# Tuning a minibinder against a TPM domain protein

The target is a TPM domain-containing protein from Pasteurellaceae, possibly one domain of it. Its site is an exposed strand flanked by helices, and the third strand of a 64-residue minibinder pairs with it through backbone hydrogen bonds. All structures and binding changes described here are computed predictions, not observations.

Target sequence: MSKMARTTRSCLHLWYVVYHSFFLKWIVMSLFSRIPFDKKLIESAIARFEQESSAELRVYIERNLPESENLSCVDRALQIFMQLEMDKTQAHNGVLIYIAHKSHKCAVIGDLGIHQFVGDNFWQQQCQLMISYFKDDEYTQAVIAAIESIGKELAIHFPVKPDDKNELPNEVIING

Starting binder: MKRDHDTYEANGTPLRTVEFRDPDGGVVTFTNYAPLVTRIYVDGTEREALLFVQVAEWRDESKQ

Structure prediction before any mutation:
Amino acid sequence: MSKMARTTRSCLHLWYVVYHSFFLKWIVMSLFSRIPFDKKLIESAIARFEQESSAELRVYIERNLPESENLSCVDRALQIFMQLEMDKTQAHNGVLIYIAHKSHKCAVIGDLGIHQFVGDNFWQQQCQLMISYFKDDEYTQAVIAAIESIGKELAIHFPVKPDDKNELPNEVIING
Amino acid sequence: MKRDHDTYEANGTPLRTVEFRDPDGGVVTFTNYAPLVTRIYVDGTEREALLFVQVAEWRDESKQ
Repeated sequence: MSKMARTTRSCLHLWYVVYHSFFLKWIVMSLFSRIPFDKKLIESAIARFEQESSAELRVYIERNLPESENLSCVDRALQIFMQLEMDKTQAHNGVLIYIAHKSHKCAVIGDLGIHQFVGDNFWQQQCQLMISYFKDDEYTQAVIAAIESIGKELAIHFPVKPDDKNELPNEVIING
Repeated sequence: MKRDHDTYEANGTPLRTVEFRDPDGGVVTFTNYAPLVTRIYVDGTEREALLFVQVAEWRDESKQ
């Protein structure tokens, strides 16, 4: 009885400890490894943007700036802009929203074709808009608000044409 | 090939940095850049791409 009960209790305890350890680790991994941005909602906002404007808007979100490259936020955002070939639109109308979530940094990059219409403060206003949402932990909403704010302006200057097609790859949202 | 044709220089030099403190103690720093992107083509012709970059960094030390 006691050896059987002890052996049975030891097996149940080990299984319980292993189960709880994996379950807690899985929950912790889900909570801390997740980037708090909804990819599908952001993709839907980009799709709506593309229905209204011929400009190319992309969102790139990652957990941190890459430590192995020791890049500043501006250098990383530029690297991504060039890797996505966003400088190669014919109207120079690419826009990148870049976010390094845990680094607490973001960038907005606009090409000359847009800047000539919107002027100096437009890009800062988009960052300010997103940060006003970040203060309330509304991360997805921040990005959607920026897409919509940019889209309202770009629909005026870069309206969609009947035969418009994307000039760039659709999107890169890094959120493993 | 693409590296040979798509050489670029991003100097990353800030033009202006401003700091804002909001009423609940958060701090936001905005940095404006005007990086110059230069392309070198096979024929040796250099071209410029002028990109307008705004960076923001925030600290949420006092979000209570």

Each mutant is built on the parent, the best design so far. Residues cited with numbers above 64 are the target's, and the rest are the binder's.

## Mutant 1

We begin with glutamine in place of Arg39, a second-strand residue with no stable target contact. Against the parent, predicted binding is a tie. Glutamine finds no steady partner either, which probably explains why. Arginine stays.

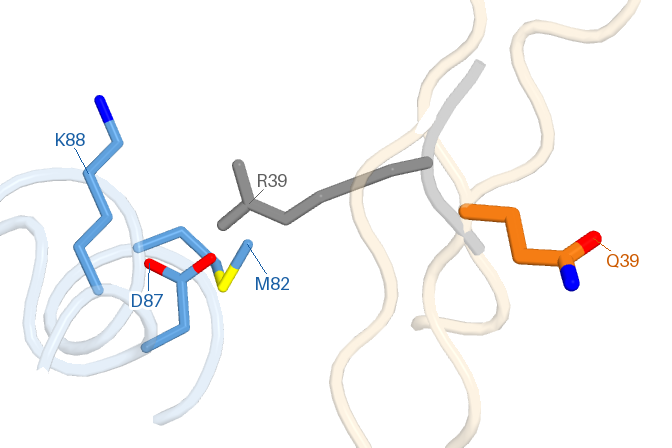
Glutamine (orange) in place of Arg39 (gray), with target Met82, Asp87 and Lys88 (blue). Each close-up shows one of several predicted models, with close polar atoms joined by dashes; the text goes by what most predictions agree on, which may be fewer bonds.

## Mutant 2

Methionine goes in place of third-strand Leu50, whose backbone pairs with target Leu112. Modelled binding is preserved. Methionine keeps that hydrogen bond and adds packing against Leu112, apparently worth little, so leucine stays.

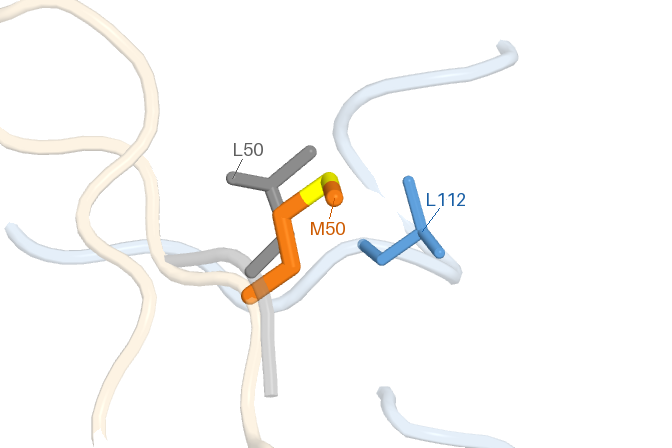
Methionine in place of Leu50, with target Leu112.

## Mutant 3

Leucine goes in place of third-strand Ala56, which pairs with target Cys106 and rests against Cys127. The predicted effect is a reduction in binding. Leucine adds packing against Cys106, Ile131 and Phe134, but binder Phe30 loses Ile131 and Trp58 loses Cys106. In this parent, the branched side chain may displace its neighbours. Alanine stays.

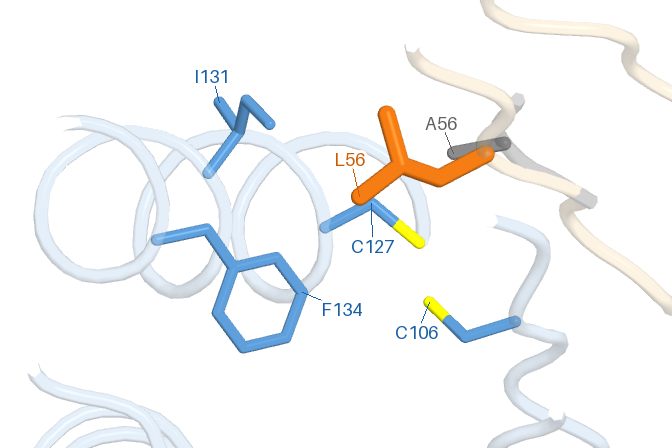
Leucine in place of Ala56, with target Cys106, Cys127, Ile131 and Phe134.

## Mutant 4

Next is tyrosine in place of third-strand Phe52, which pairs with target Gly110 and touches Leu112, His115 and Trp123. Computed affinity stays where it was. The contacts persist, suggesting that the added hydroxyl contributes little. Phenylalanine stays.

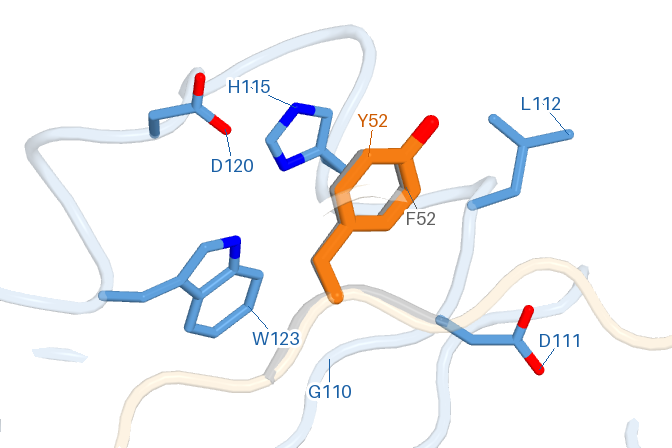
Tyrosine in place of Phe52, with target Gly110, Leu112, His115 and Trp123.

## Mutant 5

Methionine goes in place of third-strand Val53, which touches target Val74 and Ile109. In predicted binding, this is a large improvement over the parent. Methionine also reaches Ala77, Leu78 and Ala107, plausibly filling the hydrophobic space between helix and strand. Elsewhere, binder Met1 and Arg3 gain Gln79 and Met82 respectively, while Val55 loses Val74. This becomes the parent.

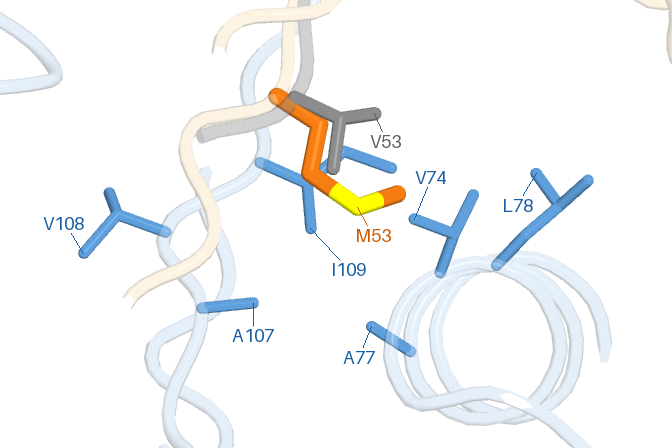
Methionine in place of Val53, with target Val74, Ala77, Leu78, Ala107 and Ile109.

## Mutant 6

Threonine goes in place of third-strand Val55, which lies against target Cys73. The predicted binding advantage goes to the parent. Threonine only grazes its surroundings, and binder Met1 and Arg3 lose their contacts. Exchanging a methyl for a hydroxyl may loosen this particular parent's packing, and the substitution is set aside.

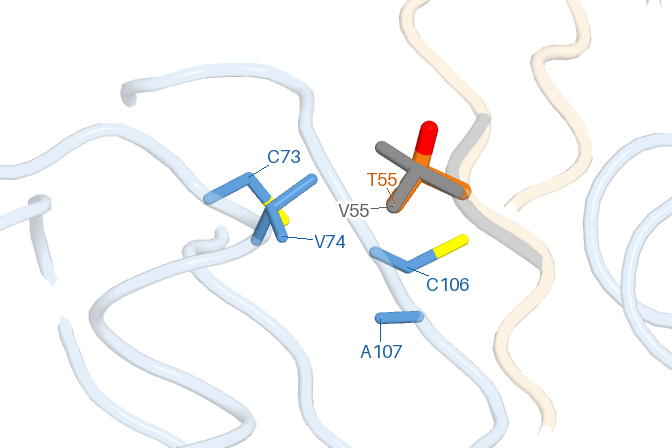
Threonine in place of Val55, with target Cys73, Val74, Cys106 and Ala107.

## Mutant 7

Alanine goes in place of second-strand Pro35, which has no lasting target contact. Predicted binding is improved. Alanine merely brushes Leu78, but binder Val37 and Arg39 now engage Met82, while Met1 and Arg3 let go and Asp6 nears the like-charged Glu85. Proline fits strands poorly, so removing it may let the sheet settle against the target. This becomes the parent.

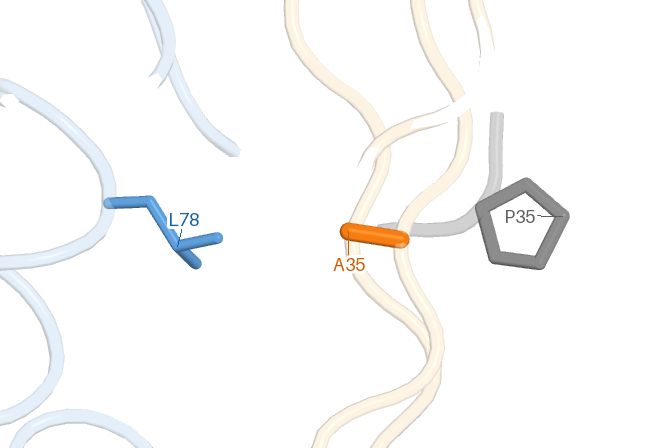
Alanine in place of Pro35, with target Leu78 and the old binder overlaid on the new pose.

## Mutant 8

Valine goes in place of Arg39, which now forms a salt bridge with target Asp87, bonds to the Met82 backbone and lies against Met82 and Lys88. The computed effect is a reduction in binding. Valine scarcely reaches Met82 or Asp87, and binder Asp6 and Arg47 lose polar links to Lys88. This parent seems to need arginine's length and charge, and keeps it.

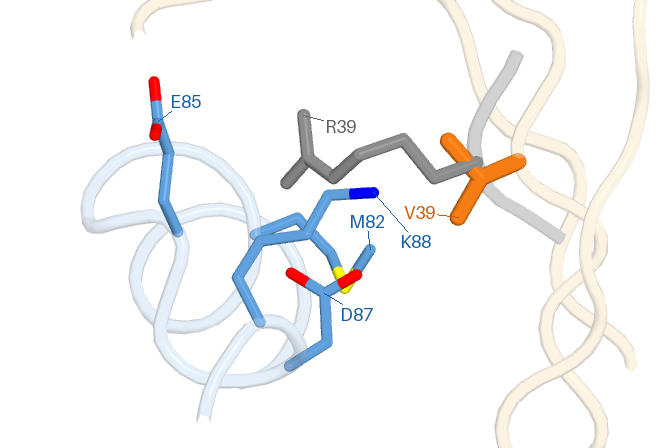
Valine in place of Arg39, with target Met82, Glu85, Asp87 and Lys88.

## Mutant 9

This mutant has glutamine in place of Tyr8, phenylalanine in place of Tyr33 and glycine in place of Ala56. The originals, one per strand, touch target Met82, Val74 and Cys127 respectively. Predicted affinity falls sharply. Phe33 holds Val74, but Gln8 loses Met82 and Gly56 keeps only its backbone bond. Lost packing and glycine's flexibility are plausible causes, though no substitution is isolated. None is kept.

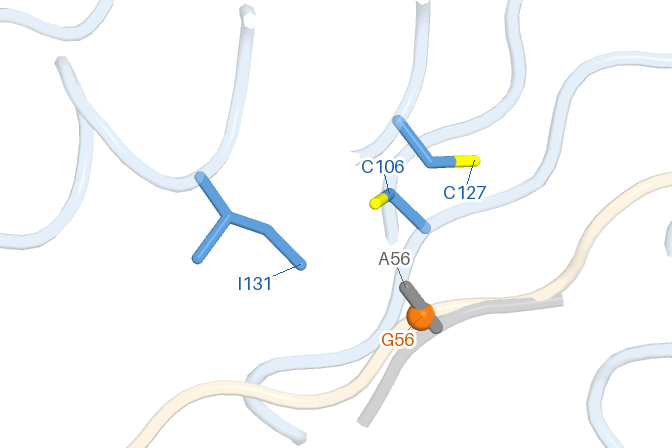
Glycine in place of Ala56, with target Cys106, Cys127 and Ile131.

## Mutant 10

Glutamine goes in place of third-strand Trp58, which touches target His104, Lys105, Cys106, Ile131 and Phe134. In modelled binding, this is neither a gain nor a loss. Glutamine retains backbone pairing with His104 and contact with Ile131, which binder Ala56 also gains. The contacts do not explain why losing the ring is tolerated. Tryptophan stays.

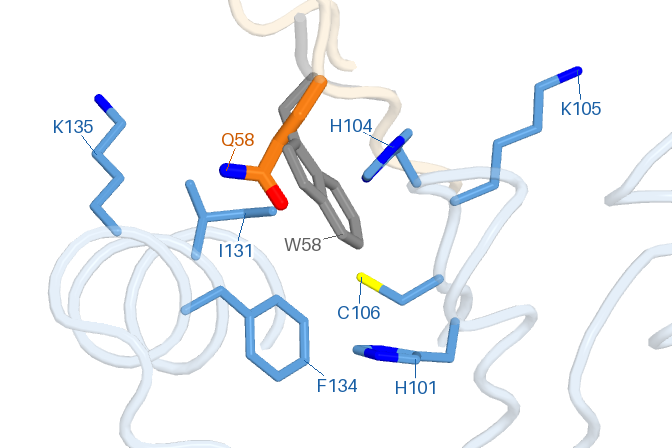
Glutamine in place of Trp58, with target His104, Lys105, Cys106, Ile131 and Phe134.

## Mutant 11

Here we have serine in place of first-strand Ala10, phenylalanine in place of Leu50 and phenylalanine in place of third-strand Glu57. The originals contact target Leu78, Leu112 and Lys105 respectively. Predicted binding favors the parent. Ser10 loses Leu78, while Phe50 adds packing against Leu112 and Phe57 against His104. Losing a hydrophobic contact or the negative charge beside Lys105 may matter, but the effects cannot be separated. None is kept.

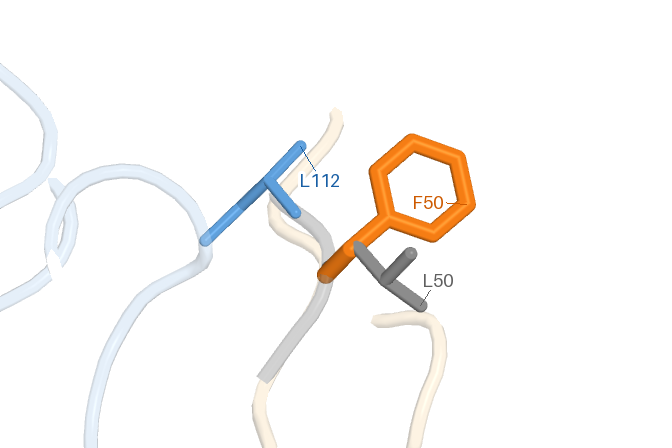
Phenylalanine in place of Leu50, with target Leu112.

## Mutant 12

The third strand takes lysine in place of Arg47, valine in place of Leu51 and methionine in place of Ala56. Arg47 bonds to target His92 and the backbone from Asp87 to Thr89; Leu51 touches Phe81, Ile109 and Asp111; Ala56 touches Cys127. Computed binding is preserved. Lys47 loses its partners, Val51 keeps them, and Met56 adds packing against Cys106, Ile131 and Phe134 as Phe30 loses Ile131. Gains and losses may cancel. The parent stands.

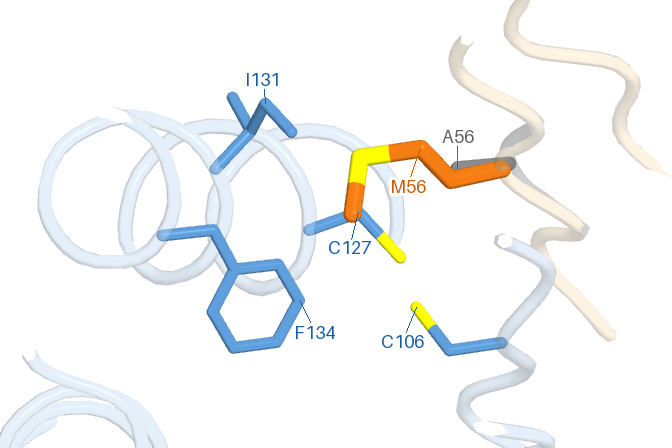
Methionine in place of Ala56, with target Cys106, Cys127, Ile131 and Phe134.

## Mutant 13

Glutamate goes in place of first-strand Phe20, which skims target Gln124 and Gln128. The predicted effect on binding is neutral. Glutamate gains a hydrogen bond to Gln128, perhaps only replacing bonds to water. Phenylalanine stays.

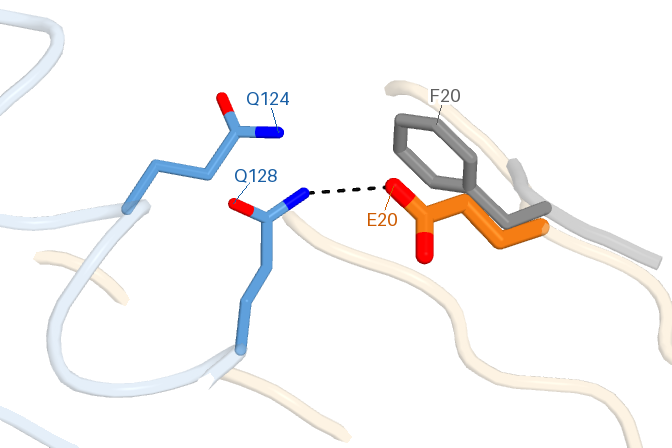
Glutamate in place of Phe20, with target Gln124 and Gln128.

## Mutant 14

This mutant combines leucine in place of Gly26, valine in place of Met53 and threonine in place of Val55. Second-strand Gly26 has no stable contact, Met53 touches target Val74, Leu78 and Ile109, and Val55 touches Cys73 and Val74. Predicted affinity rises.

Leu26 now lies against Lys135, while Val53 and Thr55 keep their predecessors' partners. The new contact may help, and with Ala35 present, valine and threonine may fit better than they did earlier. No substitution can be credited alone, and all three enter the parent.

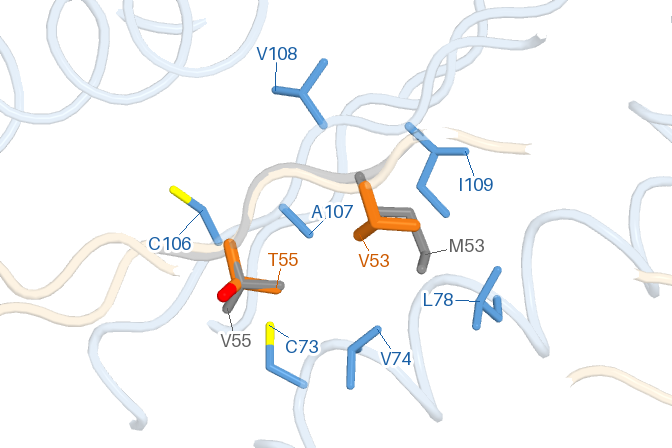
Valine in place of Met53 and threonine in place of Val55, with target Cys73, Val74, Leu78 and Ile109.

## Mutant 15

Isoleucine goes in place of Val53, which touches target Val74, Leu78 and Ile109. Expected binding neither gains nor loses. Isoleucine meets the same residues while binder Ala35 loses Leu78, so the extra carbon seems to offer no net benefit. Valine stays.

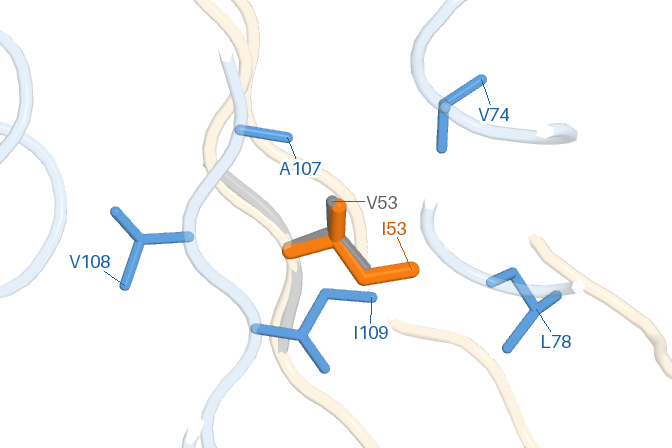
Isoleucine in place of Val53, with target Val74, Leu78 and Ile109.

## Mutant 16

Glutamate goes in place of Arg47, which bonds to target His92 and the backbone from Asp87 to Thr89. The parent has the predicted binding advantage. Glutamate holds no steady contact, and binder Asp6 loses its salt bridge to Lys88. A likely reason is that a carboxylate cannot donate hydrogen bonds to backbone carbonyls as arginine can. Arginine stays.

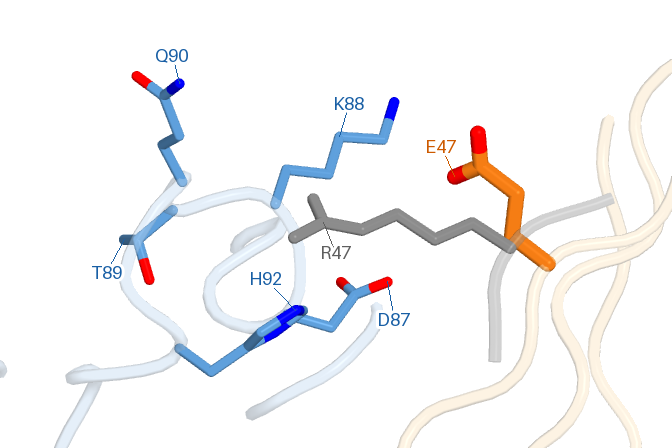
Glutamate in place of Arg47, with target Asp87, Lys88, Thr89 and His92.

## What the predictions favor

The best design is mutant 14, predicted to bind far better than the start. It carries leucine in place of Gly26, alanine in place of Pro35 and threonine in place of Val55.

Final binder: MKRDHDTYEANGTPLRTVEFRDPDGLVVTFTNYAALVTRIYVDGTEREALLFVQTAEWRDESKQ

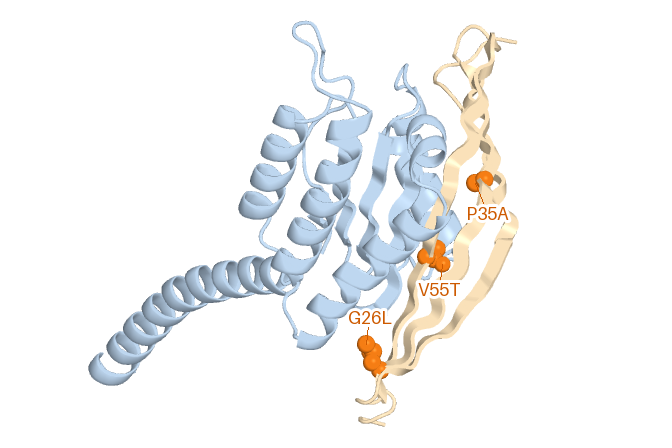
The final complex, with the target pale blue, the binder pale orange and side chains differing from the start as orange spheres.

The predictions favor a third strand paired with the target through binder positions 50, 52, 54, 56 and 58. Hydrophobic side chains support it: Leu51 against target Phe81, Val28 and Phe30 against Ile131, and position 53 against Val74, Leu78 and Ile109, where the preferred size depends on the surrounding design. They also favor alanine over proline at 35 and, with that in place, arginines at 39 and 47 facing the stretch around Asp87. Tyr8, Ala10, Leu26 and Glu57 have support only from combined substitutions.

The same predictions argue against valine at 39, glutamate at 47 and leucine at 56, and suggest caution with glycine at 56 and the context-dependent threonine at 55. Added contacts alone do not reliably improve predicted binding, so judge each side chain together with its neighbours.